The binder covers a mostly helical surface of a bacterial MGMT family protein. One side of this patch is rich in glutamates, while the other is a helix that displays hydrophobic side chains among lysines and a histidine. The binder itself is a helical miniprotein of 94 residues.

Target sequence: MSEKIAKKRPSKIAERGLSAKRGSPPESDSLYKRIYATVKKIPRGKVASYGQVARVAGLERHARMVGYALHALNEEDVERVPWQRVINAQGYISIRSNPMAAKIQRKLLEHEGIEFDHRDKVDFKKFGWKK

Starting binder: DSMAELVKMARMLKDEVKAFIEIAMDYAKKFPKYAADFKAYAKEFRKLHSQLEKLLDEKDDISKDEFESKITDLRKKSHNEFRIVNEKIKEASQ

Predicted starting complex, target first:
């Protein structure tokens, strides 16, 4: 009995690696909900960094989870969470996720009145969430 | 979902559709070979945008259930069209 449990079936390990997202175990779902609740508090026309969202959510130990949580938004949730308001700490839209998502994010932020400088950077002094 | 949450979702979807109109027209200019395709997509997005504006304009005149039904339909249509445009962009960018 213990040897069967100790070896764990390869398909079960592969299923965990192939489940919806790599960062989506049950514990991650609880952290994701806290992240989404925090992102919903960012006002229209303001931006926050991934690290700032983690700190406000009380999740400093899980800062990398902010990116994973936003990437995991599906069609049912994408209009519920203003994901566009989260950028990196240097003031740039991250292009590593989905290149089309980056173009959409910029348009959405511009519609909110956010300005990008000549290097495509947002000034946190002017547009940063004050939390 | 409360009515307030449904209205927020509709406003977000309207902004997303507007972004796709702008991106489609940018791609029509960038890829003259595909300009007719991208202009047709922009036309479909303008129809969706107008339907979302109308839905938001009538939010106080229809029931929550009717609003929810309409936004569910418009979200489905919009996301299907987003997928189609994304596939065309990939094709044009080869």

Nothing here is measured: the structures and the effects of all substitutions are computational predictions. At the start, binder helix 1 runs from target Glu79 and Arg80 across to the stretch between Met100 and His111, and helix 3 meets target Glu75, Glu76, Glu79 and Met100. Each variant is built on and compared with the best design so far, called the reference.

The first variant is A19Y/Y27L, in helix 1, where binder Ala19 rests against target Lys107 and binder Tyr27 against target Lys103. Predicted affinity decreases sharply, and the starting design remains the reference. The variant cannot be placed reliably on the target, so its contacts are unknown. A tyrosine may be too bulky for the space that alanine occupies, but either substitution could be responsible.

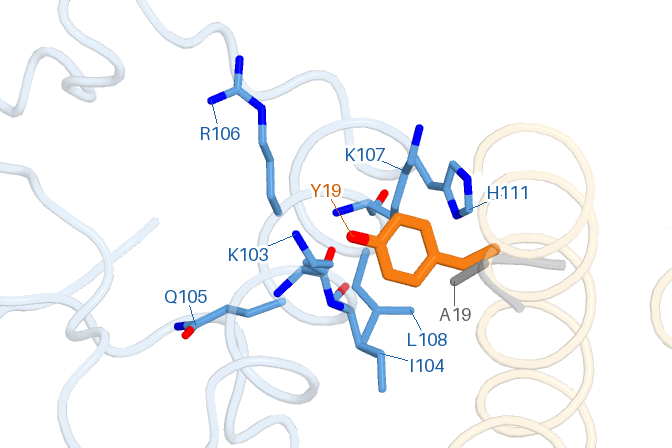
A19Y overlaid on the reference pose near target Ile104, Lys107 and Leu108, with the old side chain gray, the new one orange and target residues blue. The close-ups each come from a single predicted structure, whose polar contacts are dashed; a bond that most other predictions lack is treated as absent in the text.

E16M replaces a helix 1 glutamate that lies against target Glu79, with the two negative charges close together. The substitution is computed to be strongly favorable and is carried forward. Binder Met16 still touches Glu79 and also reaches target Val78 and Leu108. The likely benefit is twofold: the charge repulsion disappears, and a flexible nonpolar chain covers hydrophobic residues from both sides of the site.

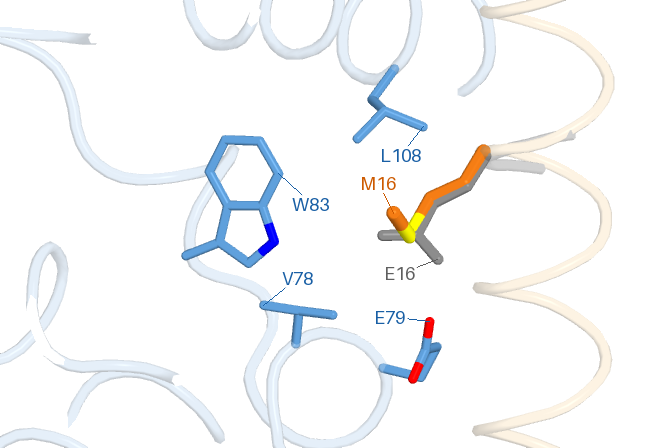
E16M among target Val78, Glu79, Trp83 and Leu108.

In E22T/Y27Q, the binder gives up Glu22, which lies along target Lys107 and hydrogen bonds to His111, and Tyr27, which leans on target Lys103. A large decrease in predicted affinity follows, and the pair is dropped. Thr22 keeps the Lys107 contact without the hydrogen bond, Gln27 finds no lasting partner, and binder Phe20 comes away from target Met100. Threonine is probably too short to reach His111, although the cost cannot be divided between the substitutions.

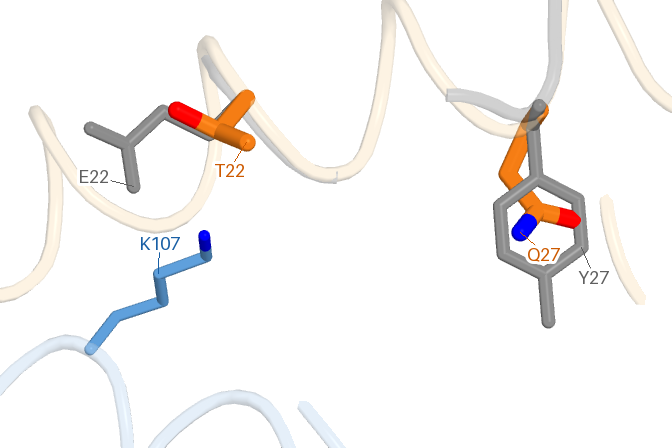
E22T/Y27Q near target Lys107, with the reference binder overlaid on the variant's pose.

Binder Asp15, in helix 1, forms a salt bridge with target Arg44, and D15V exchanges it for a branched nonpolar residue. This is computed to be highly unfavorable, so Asp15 stays. There is no trustworthy bound arrangement to inspect. Valine cannot pair with arginine and is a relatively poor helix former, and both properties may matter.

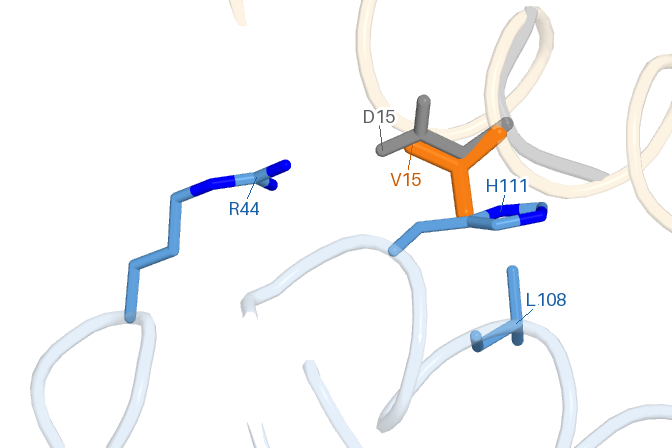
D15V overlaid on the reference pose beside target Arg44, Leu108 and His111.

Y27E puts a carboxylate where the binder's tyrosine contacts target Lys103. Predicted affinity increases, and the reference now carries E16M/Y27E. Glu27 makes a salt bridge with the same lysine. This part of the target presents both Lys103 and Lys107, so a complementary charge plausibly suits it better than an aromatic ring does.

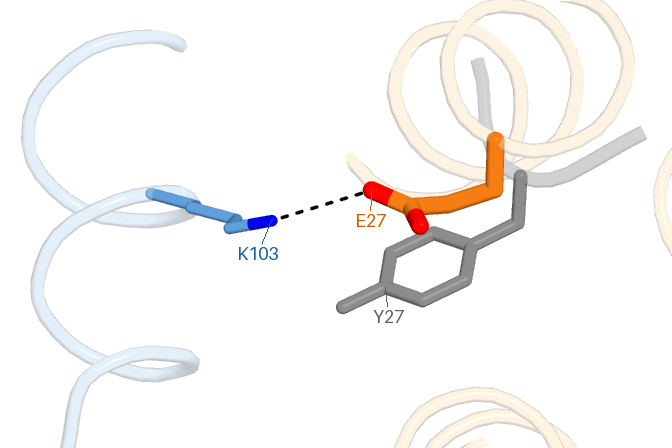
Y27E beside target Lys103.

K76N changes a lysine in binder helix 3 that has no persistent contact with the target. Predicted affinity is essentially unchanged, and the reference is kept. Asn76 has no regular partner either, as one would expect for a position that contributes little to the interface.

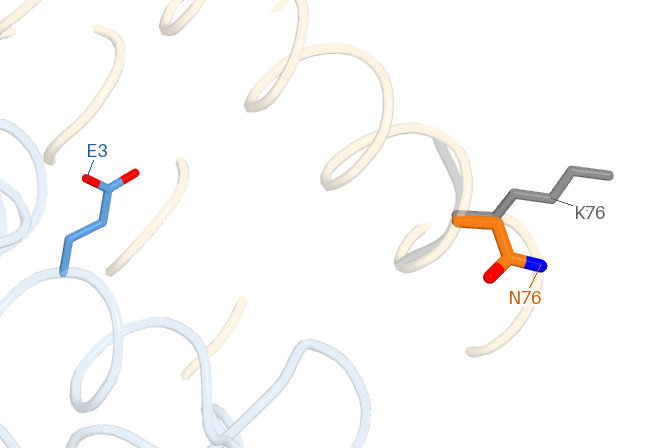
K76N shown with target Glu3.

M16L swaps one hydrophobic residue for another where binder Met16 touches target Val78, Glu79 and Leu108. The swap is computed to be unfavorable and is not adopted. Leu16 only grazes target Ile104 and Leu108, and binder Met9 loses its contact with Glu79. Hydrophobicity alone therefore seems insufficient here. Methionine's longer, unbranched chain probably spans a gap that leucine fills poorly.

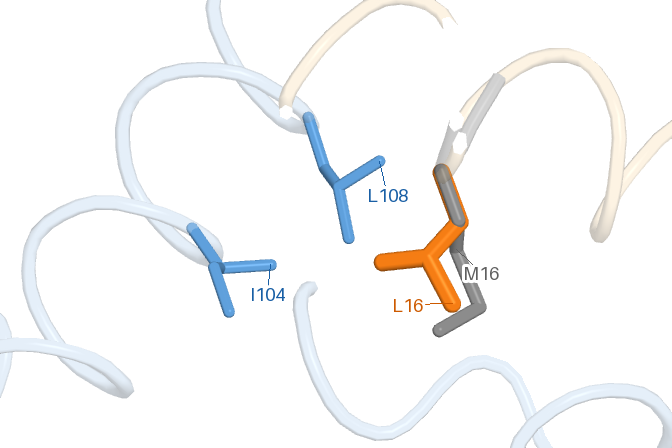
M16L near target Ile104 and Leu108, with the reference binder superposed on the variant's pose.

With D15P, proline takes the place of the binder aspartate paired with target Arg44. Predicted affinity decreases steeply, leaving the reference as it is. Pro15 makes only marginal contact with target Leu108 and His111, the salt bridge is gone, and binder Met16 no longer touches target Glu79. Proline also lacks the backbone hydrogen needed for helical hydrogen bonding, so distortion of helix 1 may add to the loss of the charge pair.

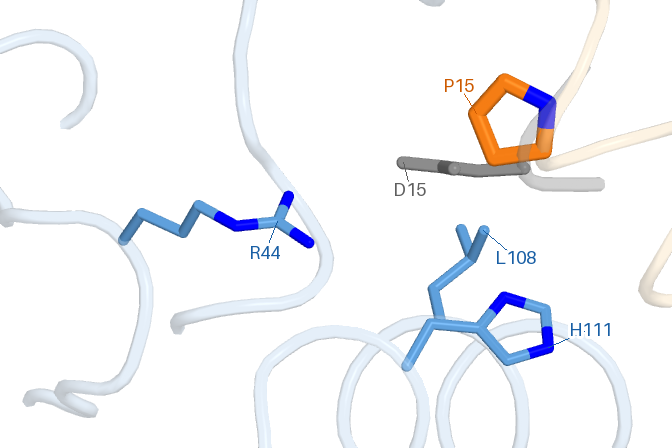
D15P with target Arg44, Leu108 and His111.

R75M alters a helix 3 arginine that forms a salt bridge with target Glu79 and a hydrogen bond to the backbone of target Glu75. The result is computed to be strongly unfavorable, and binder Arg75 is retained. Met75 merely brushes those two glutamates. Methionine preserves much of arginine's length but neither its charge nor its hydrogen bond donors, which suggests that the polar tip is what counts against this acidic patch.

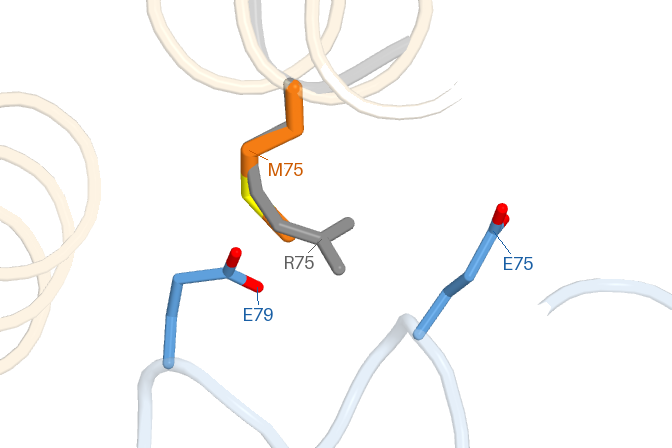
R75M beside target Glu75 and Glu79, with the reference binder overlaid on the variant's pose.

E22Q converts the carboxylate of binder Glu22, which contacts target Lys107 and hydrogen bonds to His111, into an amide. Predicted affinity decreases by a wide margin, so the substitution is set aside. Gln22 stays against Lys107 but loses the hydrogen bond, and binder Asp15 now touches and bonds to His111 instead. Since glutamine is about the size of glutamate, reach cannot be the whole explanation. Both it and threonine may suffer from lacking a negative charge near Lys107 and His111.

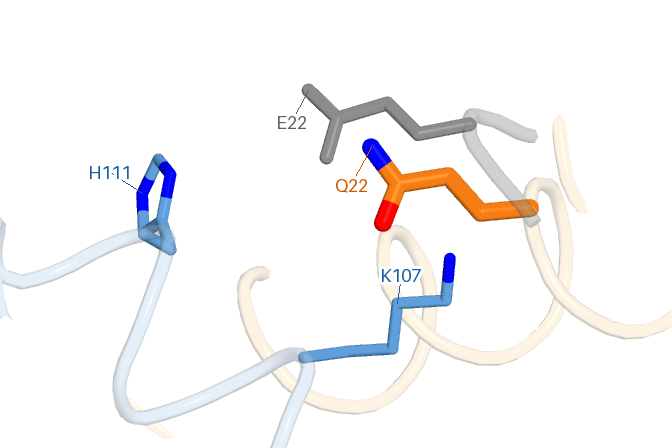
E22Q next to target Lys107 and His111.

H79N/N86Y changes two positions in helix 3. Binder His79 touches target Glu75 and hydrogen bonds to target Glu79, while binder Asn86 just reaches target Met100. Together the substitutions are computed to be very unfavorable, and neither is kept. The binder shifts, with Asn79 touching and hydrogen bonding to Glu75 and Tyr86 lying against Met100. Binder Arg75 settles against Glu79 but loses its bond to the Glu75 backbone, and binder Met16 parts from Glu79. Disruption of this polar network may outweigh the added contacts, though neither substitution is tested alone.

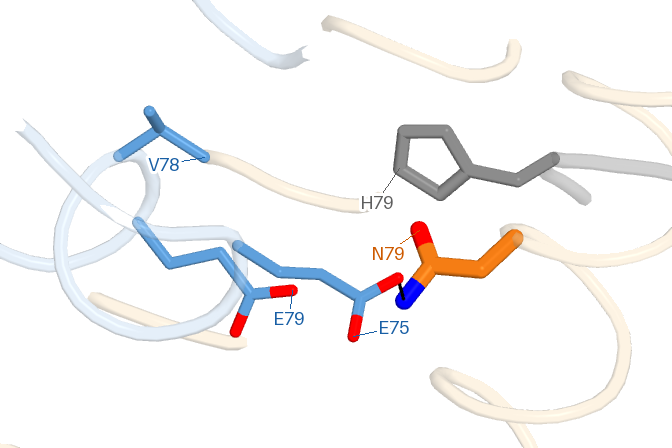
H79N with target Glu75, Val78 and Glu79.

M12S/K33G shortens binder Met12, which contacts target Glu79, Trp83 and Gln84, and removes the side chain of Lys33, a binder loop residue with no stable target contact. The pair is computed to be about neutral and is not carried forward. In a shifted pose, Ser12 touches only Glu79, and binder Met9 and Met16 lose their contacts with that residue. The packing of Met12 against Trp83 and Gln84 appears dispensable, at least in this combination.

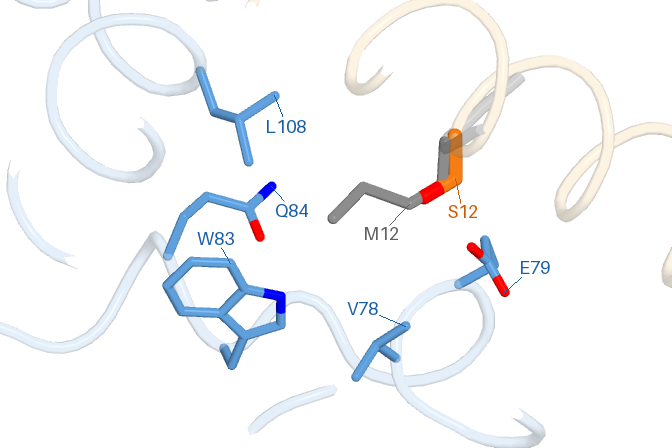
M12S near target Val78, Glu79, Trp83, Gln84 and Leu108.

M12I/E22Q places isoleucine at the same site facing target Glu79, Trp83 and Gln84, and again replaces the binder glutamate that meets target Lys107 and His111. Predicted affinity decreases greatly, and the reference stands. The prediction does not settle on a dependable binding mode. E22Q is already very costly by itself and could account for the result, so little can be concluded about Ile12.

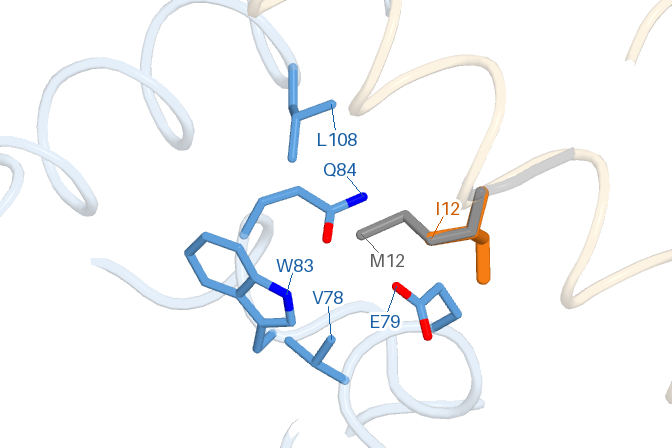
M12I superposed on the reference pose near target Glu79, Trp83 and Gln84.

F20A/I71H trims binder Phe20, which sits against target Met100 and Ile104, and replaces Ile71, a helix 3 residue with no consistent target contact. The combination is computed to be favorable and becomes the reference. Ala20 has only a glancing contact with Met100, while His71 hydrogen bonds to target Glu79. The binder repositions so that its Met16 gains target Ile104 and leaves Glu79, and its Met9 gains target Glu76.

There are apparent costs too: binder Asp15 loses its salt bridge to target Arg44, binder Lys18 leaves target His111, and binder Asp1 approaches the like charge of Glu76. Removing the ring may permit a better seating that the new hydrogen bond supports, but the credit belongs to the pair.

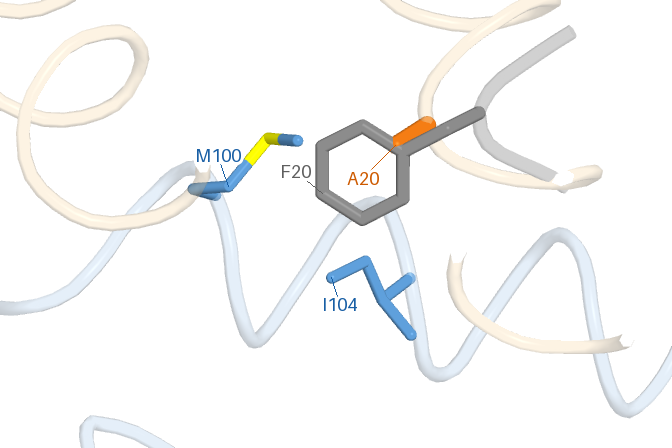
F20A beside target Met100 and Ile104.

M12R/L13K introduces positive charges at binder Met12 and Leu13, both of which touch target Glu79 in the current reference. Predicted affinity hardly moves, and the original residues stay. Both new side chains contact Glu79, with Arg12 hydrogen bonding to its backbone and Lys13 forming a salt bridge. However, the pose changes, separating binder Met16 from target Ile104 and Leu108 and breaking a salt bridge between binder Arg83 and target Glu75. The gains and losses probably offset one another.

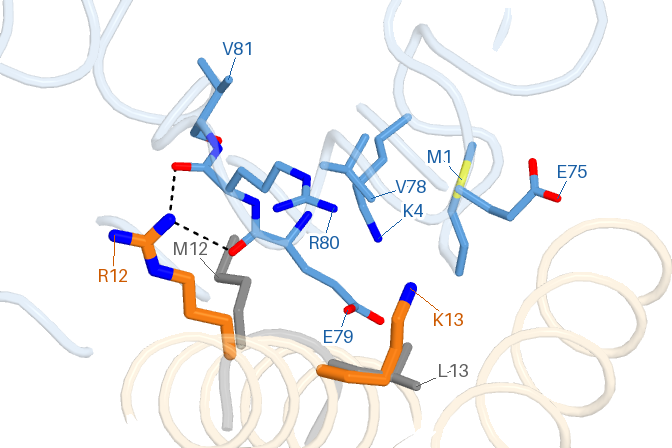
M12R/L13K with target residues including Glu75, Val78, Glu79 and Arg80.

In D15A/V85I, the binder residues replaced are Asp15, now only skimming target Leu108, and Val85, which meets target Met100 from helix 3. The computed effect is negligible, so the reference is unchanged. Ala15 and Ile85 make much the same contacts as their predecessors, while binder Phe45 loses Met100 and binder Asn86 loses target Asn98. The contrast with valine and proline at position 15 has two plausible sources: the Arg44 salt bridge is already absent in this pose, and alanine is well suited to a helix.

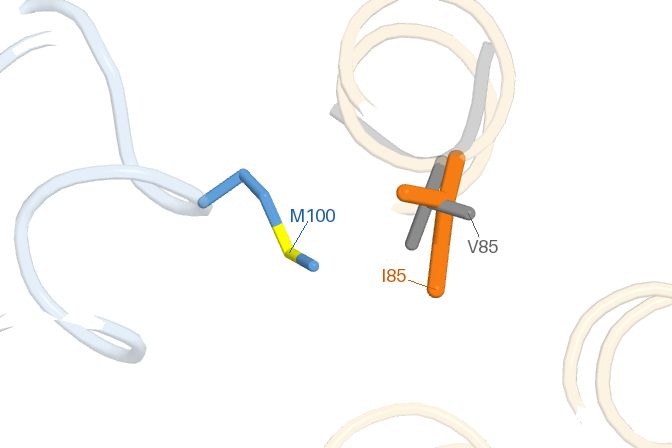
V85I next to target Met100.

A19G removes the methyl group with which binder Ala19 touches target Lys107. Predicted affinity stays about level, and alanine is kept. Gly19 has faint contacts with Lys107 and His111, while binder Lys18 regains target His111 and binder Glu22 forms a salt bridge with Lys107. These neighboring interactions may compensate for the lost packing.

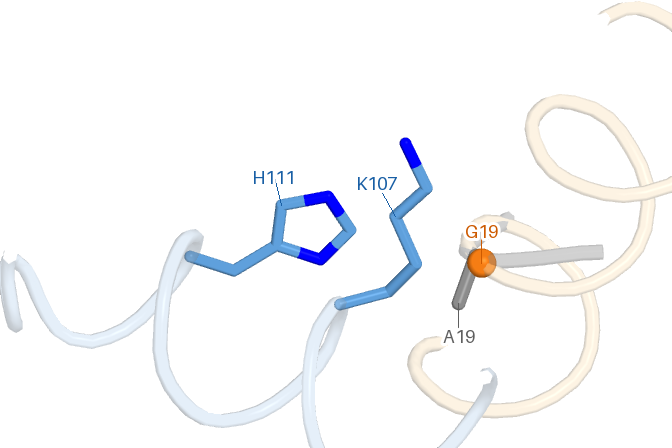
A19G near target Lys107 and His111.

The best design overall carries E16M/F20A/Y27E/I71H. Its predicted affinity is far higher than that of the starting binder, and its interface is modelled with confidence.

Final binder: DSMAELVKMARMLKDMVKAAIEIAMDEAKKFPKYAADFKAYAKEFRKLHSQLEKLLDEKDDISKDEFESKHTDLRKKSHNEFRIVNEKIKEASQ

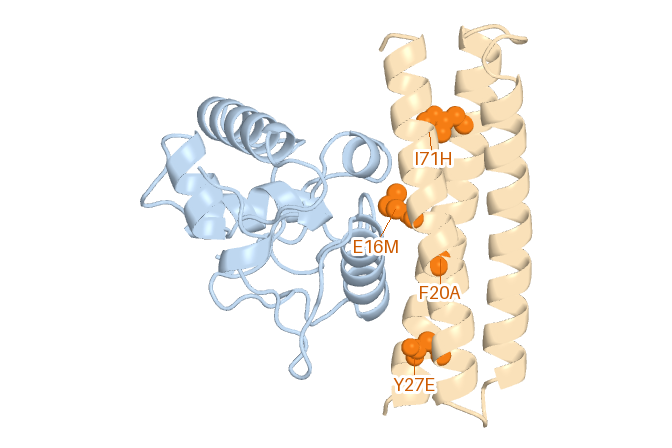
The final complex, with the target pale blue, the binder pale orange and side chains that differ from the start as orange spheres.

Against this target, the predictions favor a nonpolar center flanked by charges that complement each side of the site. At the center, binder position 16 does best with the long, flexible chain of methionine, which reaches target Val78, Ile104 and Leu108. Binder Ile23, Phe45, Phe82, Val85 and Ile89 cover the area around target Met100 and Ile104, though their individual contributions are untested. Small residues suffice at position 19, and alanine at 20 is favored together with a hydrogen bonding histidine at 71.

Facing target Lys103, Lys107 and His111, the preference is for acidic side chains, namely binder Glu22 and Glu27, alongside the unvaried Asp26. Facing target Glu75 and Glu79, it is for the positive charge and hydrogen bond donors of binder Arg75, although further basic residues at 12 and 13 bring no net predicted gain.

The predictions argue against glutamate or leucine at binder position 16, neutral replacements at 22 or 75, and valine or proline at 15, at least while that position pairs with target Arg44. A19Y/Y27L and H79N/N86Y are disfavored as pairs. Because substitutions here can move the whole binder, any new contact is best weighed against what is lost elsewhere.